The binder covers a largely helical face of the target, a nucleotidyltransferase domain-containing protein from Sulfurimonas, along with a neighbouring strand and loops. Acidic side chains lie among aliphatic ones on this surface.

Target sequence: MAKIDKIKKIIHNINEIEFAYLFGSYAKNTQTDKSDIDIAVHVKEEYNNFDTKLKIHHKLEINLHKDIDLIILNNAKNFDLLEDIFNEGIILQDAKDDERILFELAKEHEIQDYKIFKRMLDVA

The binder is a nanobody, numbered sequentially along its chain rather than by an antibody scheme.

Starting sequence: EVQLQASGGGLVQAGGSLRLSCAASGSFSRIQEWAWYRQSPGKERELVAKSSGDRGAYADSVKGRFTISNDAAKNTVDLQMNSLKPEDTAVYYCNAKVLNETPDRVTAYLVWGQGTQVTVSS

A model of the two together, with the target as the first chain:
Amino acid sequence: MAKIDKIKKIIHNINEIEFAYLFGSYAKNTQTDKSDIDIAVHVKEEYNNFDTKLKIHHKLEINLHKDIDLIILNNAKNFDLLEDIFNEGIILQDAKDDERILFELAKEHEIQDYKIFKRMLDVA
Amino acid sequence: EVQLQASGGGLVQAGGSLRLSCAASGSFSRIQEWAWYRQSPGKERELVAKSSGDRGAYADSVKGRFTISNDAAKNTVDLQMNSLKPEDTAVYYCNAKVLNETPDRVTAYLVWGQGTQVTVSS
């Protein structure tokens, strides 16, 4: 609880971030002392660039004193990872309006299409 | 641990209305968000509506006709379905993203309810 509250405060102070999730071992409570902290963020589109990713990554590492694995959700296409984030991720910050819930809805369609495609490739 | 109980399905004529309800019971800290899915014979399960806090999002096929709402005090989610069409015929499933909070940690996991049949006759 105290550690996740600290992460939430750091995320809240980064104006470029619309919404964010904690995922991976820290969200599943399977982390070790050597585990990276897995964080996924969706940024305002005008900040969807590499320099913003580096800035956010650096700010998280400095404040948390841990290795951070940062995912930018705006262009993410790893659907297995997205499904894990949506099902087991902990919301660190929600969007001001409906953007997060609409993002998840839209990605659910893409995940369903991906699963159908995978099944077609597995048919012998 | 957590069980979801869905109810309110049935047979209705086209143009009619139904209200589905889903209640969570068992041991958990809180429900982060709710969803309703449906599955028609021969089709993949599809997300119909999702609710988080006082917000809702809807699939295009039901927008304007269906309303999702939740009651955090009762740990329930409802789906009000108006202007029903034969193509809304499906088994409807609720699910919830459940949080377990201890002093040291928070975890999240997904729980599914059993389906409830909705049949819309022409």

The binder's CDR2 and framework lie against the target helix around Ile101 and Leu105, while CDR3 reaches toward target Asn29 and Ile90. All structures here are computed, and each effect reflects how a model scores the interface, not a measurement. Every candidate is compared with the parent sequence, the best design so far. Mutations are always in the binder.

The first candidate is E33Q/A59L. Glu33 in CDR1 forms a salt bridge with target Arg100 but sits near the like-charged Glu104, and Ala59 in CDR2 grazes target Leu105. Predicted affinity rises, and this becomes the parent sequence. Gln33 hydrogen-bonds to both Arg100 and Glu104, Leu59 reaches toward target His109, and binder Tyr37 and Lys50 engage target Glu108. A neutral amide plausibly suits a site between opposite charges, although the two mutations are not separated here.

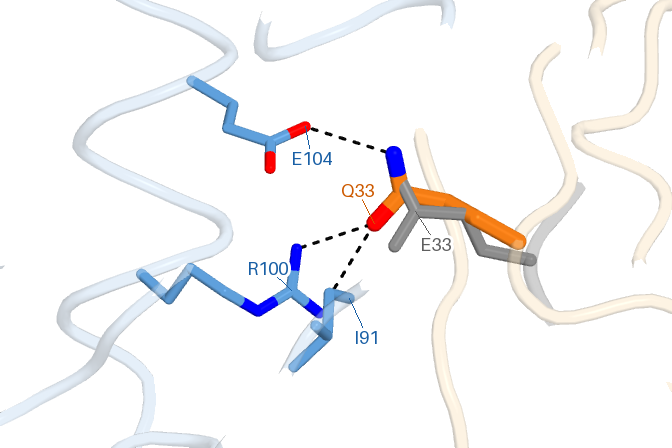
E33Q near target Ile91, Arg100 and Glu104, with the old side chain gray, the new one orange and target residues blue. These views use one predicted model apiece and draw its polar contacts as dashes; the text goes by what most predictions agree on, which may be fewer bonds.

Next comes G56T, at a CDR2 glycine that only brushes target Ile101. The candidate is a better predicted binder and is carried forward. Thr56 lightly touches target Asp98, Ile101 and Leu102, while binder Arg55 loses its salt bridge to Asp98 and settles against Asp94. With such light contacts, the benefit may come from restraining a flexible loop.

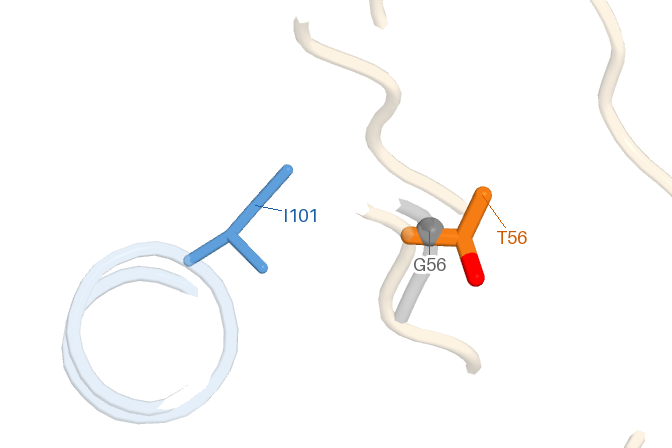
G56T beside target Ile101.

S52A removes a CDR2 hydroxyl from a residue now in marginal contact with target Arg100 and Ile101. Predicted affinity holds steady, and the parent sequence stays. Ala52 makes the same faint contacts, so the hydroxyl appears dispensable.

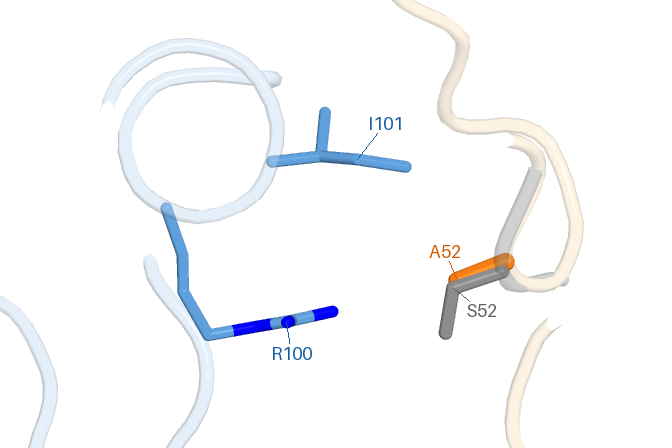
S52A with target Arg100 and Ile101.

In L59Y/L110A, the binder's Leu59 starts against target His109, and its CDR3 Leu110 against target Asn87. The candidate is level by the score and is not kept. Both replacements retain those partners, suggesting some latitude in size at each site.

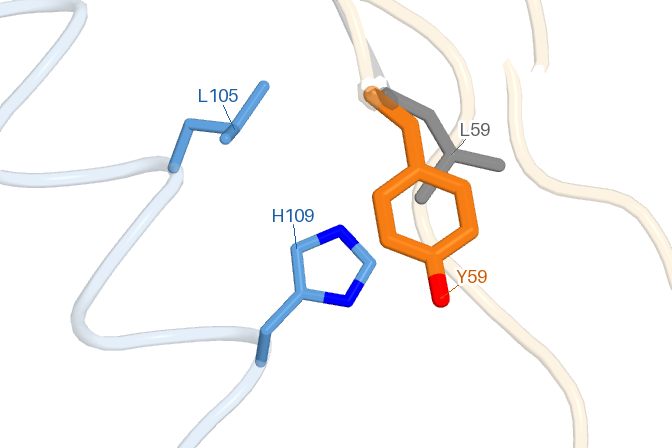
L59Y near target Leu105 and His109.

S52A/R105T/L110A combines the two alanines with a mutation of CDR3 Arg105, which rests on target Asn29 and hydrogen-bonds to it. By the model, this candidate is about as likely to bind as the parent sequence, which remains. Thr105 keeps the packing without the hydrogen bond, so that bond seems to matter little.

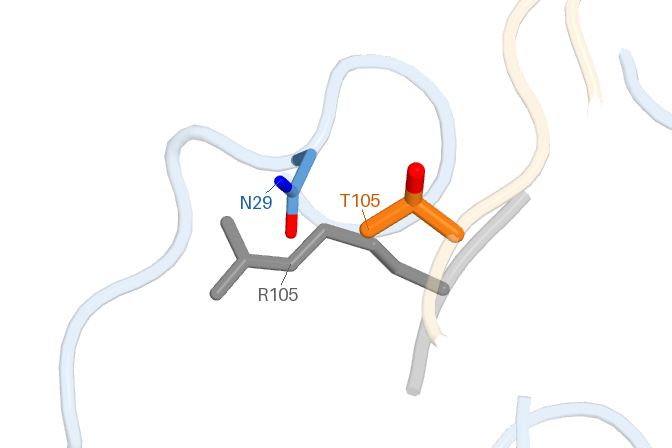
R105T beside target Asn29.

P103S/A108D alters CDR3 at Pro103, which has no stable target contact, and Ala108, which lies against target Glu88. Predicted affinity falls sharply, and the pair is dropped. Ser103 skims target Met1, Asp108 lies against target Ile90, and several contacts elsewhere disappear. A carboxylate may fit badly between an acid and a hydrophobic side chain, but losing proline could also loosen the loop.

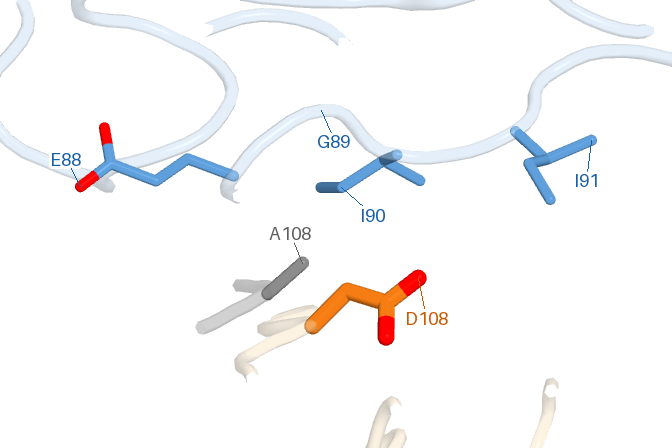
A108D among target Glu88, Gly89, Ile90 and Ile91.

V106L/Y109Q also concerns CDR3, where Val106 nestles against target Ile4 and Ile90 and Tyr109 grazes target Asn87. The score shows no real change, so neither mutation is kept. Both new residues retain the old partners, with leucine apparently serving the hydrophobic patch as well as valine.

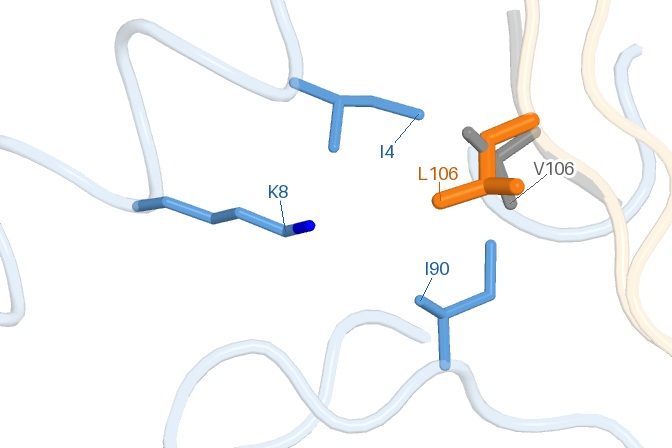
V106L with target Ile4, Lys8 and Ile90.

V106Y/T107F puts aromatic rings in place of the same valine and of binder Thr107, which rests on target Lys28 and Asn29. The candidate is an equivalent predicted binder, and the parent sequence stands. The rings keep those contacts, and Tyr106 adds a hydrogen bond to target Lys8. This edge seems to have room for bulk without rewarding it.

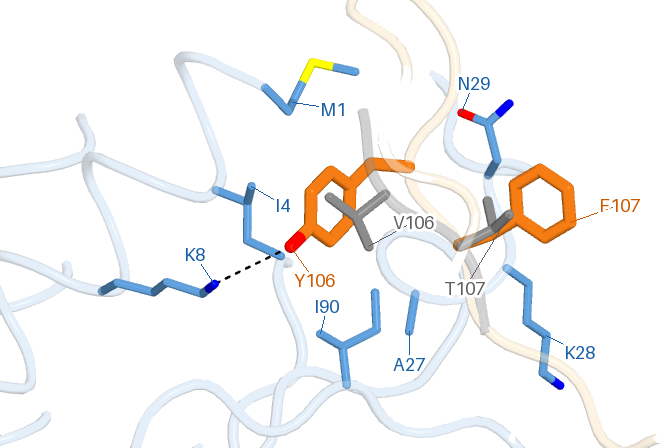
V106Y and T107F with target Met1, Ile4, Lys8, Ala27, Lys28, Asn29 and Ile90.

S52I/A108V introduces branched side chains at binder Ser52, just touching target Arg100 and Ile101, and Ala108, against target Glu88. The candidate is far less likely to bind, by the model, and is set aside. No reliable binding arrangement emerges, so new contacts cannot be read. Crowding at either site is a possible cause.

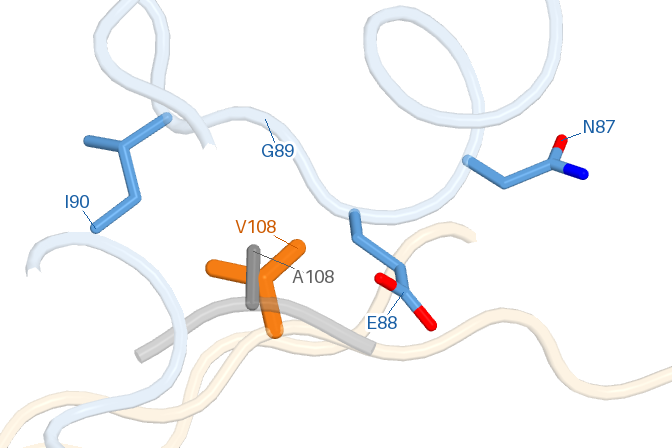
A108V near target Asn87, Glu88, Gly89 and Ile90.

R30E reverses the charge of a CDR1 residue with no lasting target contact in the parent sequence. Predicted affinity is essentially unchanged, and the mutation is not adopted. Glu30 also stays clear of the target, which probably explains the indifference.

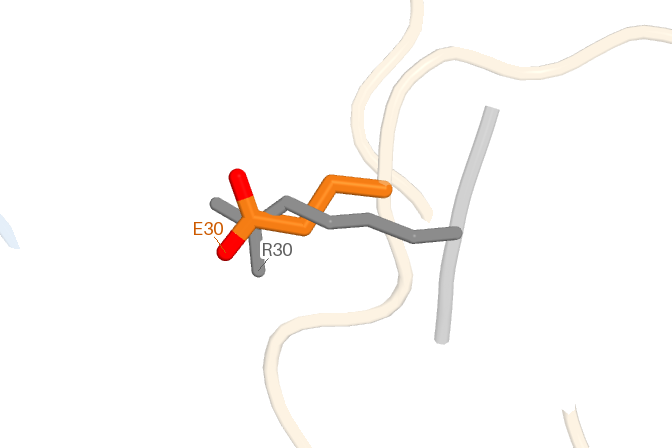
R30E, with no target residue close enough to be drawn.

Q33M/A57V replaces the glutamine bonded to target Arg100 and Glu104, together with CDR2 Ala57, which sits on target Ile101, Leu102 and Leu105. The result is a poorer predicted binder and is discarded. Met33 makes no steady contact, Val57 keeps only Ile101, and framework Leu47 loses several contacts. Methionine cannot replace the amide's hydrogen bonds, and valine may hold the binder off the helix.

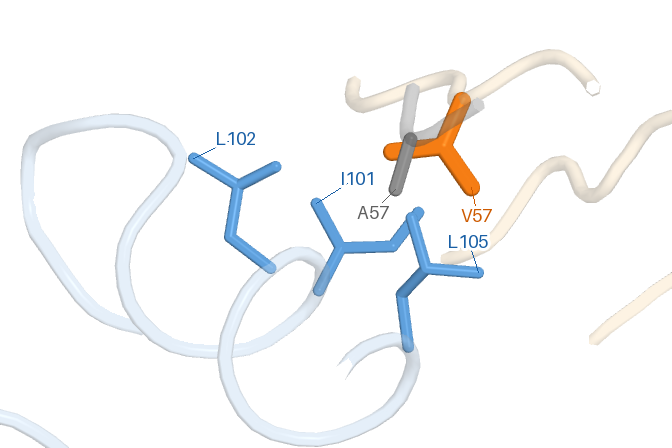
A57V against target Ile101, Leu102 and Leu105.

R30E/S52A/E101D changes binder Arg30 and CDR3 Glu101, neither in steady contact, and Ser52, at the fringe of target Arg100 and Ile101. This candidate is superior by the score and becomes the parent sequence. Ala52 now also brushes target Asp94, and Asp101 brushes target Ile4. Binder Gln32 and Ala108 gain hydrogen bonds to the backbone of target Ile91 and Ala27, respectively, and binder Leu99 meets target Ile90. R30E and S52A were each neutral alone, so the gain may come from E101D or from the combination; the contacts do not settle it.

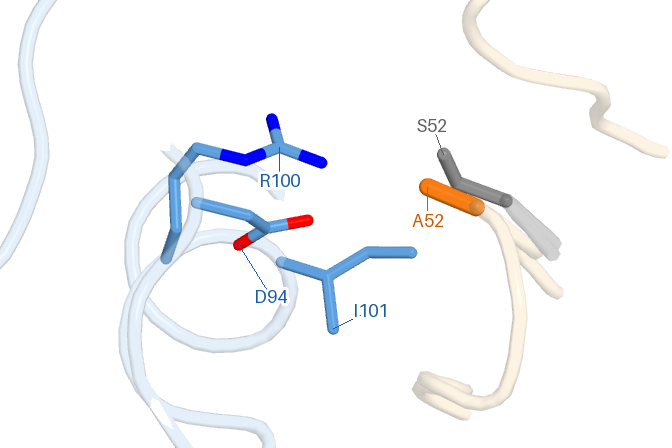
S52A with target Asp94, Arg100 and Ile101.

Q33E/T56G restores two starting residues, replacing the amide bonded to target Arg100 and Glu104 and the threonine whose backbone now bonds to target Asp98. Predicted affinity falls, and the parent sequence is retained. Glu33 regains its salt bridge along with the unfavorable closeness to Glu104, while Gly56 loses the hydrogen bond. This agrees with the earlier gains at these positions, without showing each one's share.

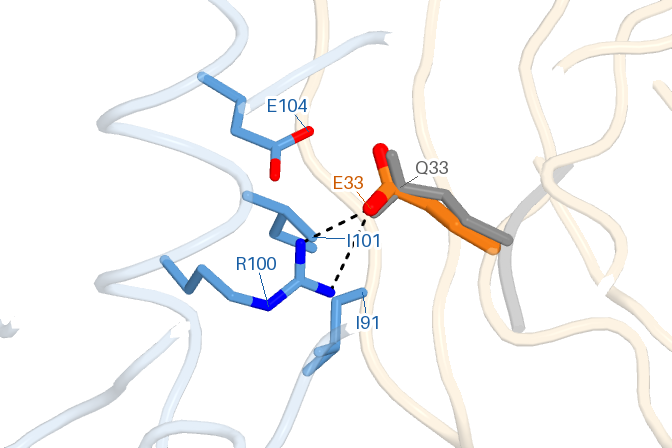
Q33E with target Ile91, Arg100, Ile101 and Glu104.

A52I/L110E mutates binder Ala52, lightly touching target Asp94, Arg100 and Ile101, and Leu110, resting on target Asn87. The candidate is greatly inferior by the score and is not kept. Again the model finds no dependable arrangement. Both candidates with Ile52 behave this way, which points to limited space there, although a cost from Glu110 cannot be excluded.

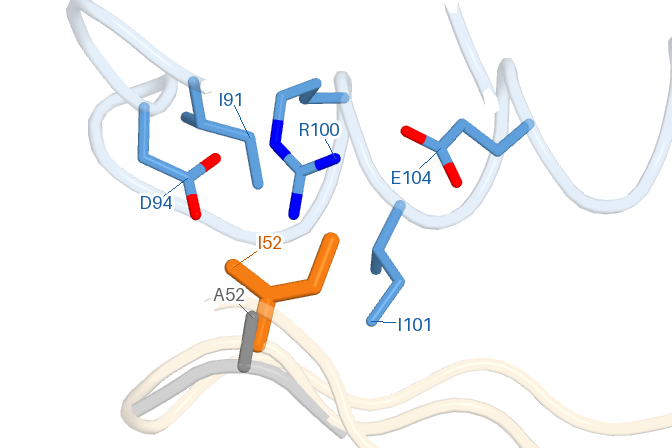
A52I laid onto the earlier design's pose, with target Ile91, Asp94, Arg100, Ile101 and Glu104.

Y58I/A108R changes CDR2 Tyr58, which skims target Leu105, and Ala108, which lies on target Ile90 and shares a backbone hydrogen bond with target Ala27. The model rates it less likely to bind, so the parent sequence stays. Ile58 keeps the faint contact, but Arg108 has no stable partner, and binder Arg105 and Thr107 lose their packing around target Asn29. The long side chain may displace CDR3.

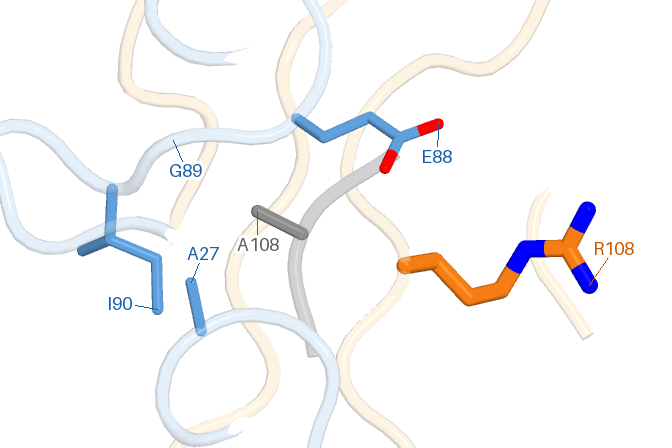
A108R near target Ala27, Glu88, Gly89 and Ile90.

The best design overall carries R30E/E33Q/S52A/G56T/A59L/E101D. It is a far better predicted binder than the starting sequence, and its interface is modelled with confidence.

Final sequence: EVQLQASGGGLVQAGGSLRLSCAASGSFSEIQQWAWYRQSPGKERELVAKSAGDRTAYLDSVKGRFTISNDAAKNTVDLQMNSLKPEDTAVYYCNAKVLNDTPDRVTAYLVWGQGTQVTVSS

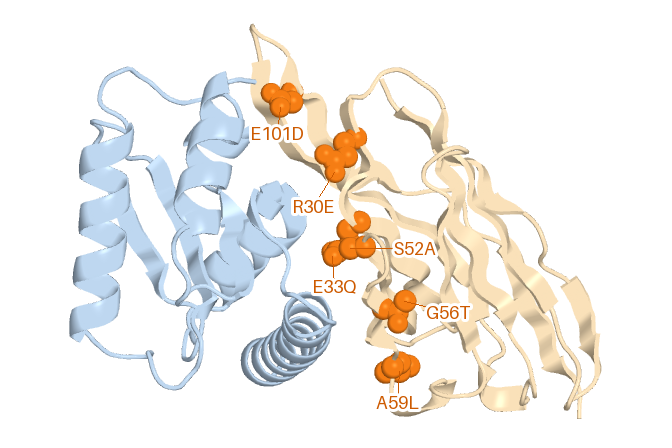
The final complex, with the target pale blue, the binder pale orange and side chains that differ from the start as orange spheres.

Against this target, the predictions favor a neutral amide at binder position 33, between target Arg100 and Glu104, and threonine over glycine at 56. Ala57 and Leu47 supply nonpolar contact with the helix. Charged pairs surround them: binder Lys50 with target Glu104 and Glu108, Arg55 with Asp94, and Glu44 with Arg119. In CDR3, Lys97 bonds to the target backbone, while Leu99 and Ala108 cover target Ile90. These contacts persist in the final model, though most were never tested by mutation.

The predictions also favor small residues at binder positions 52, 57 and 108, with the caveat that every unfavorable replacement there came with a second mutation. Isoleucine at 52, valine at 57, larger or charged residues at 108, and glutamate or methionine at 33 are best avoided. Binder positions 105 to 107 accept varied side chains, but none of those tried improves predicted affinity.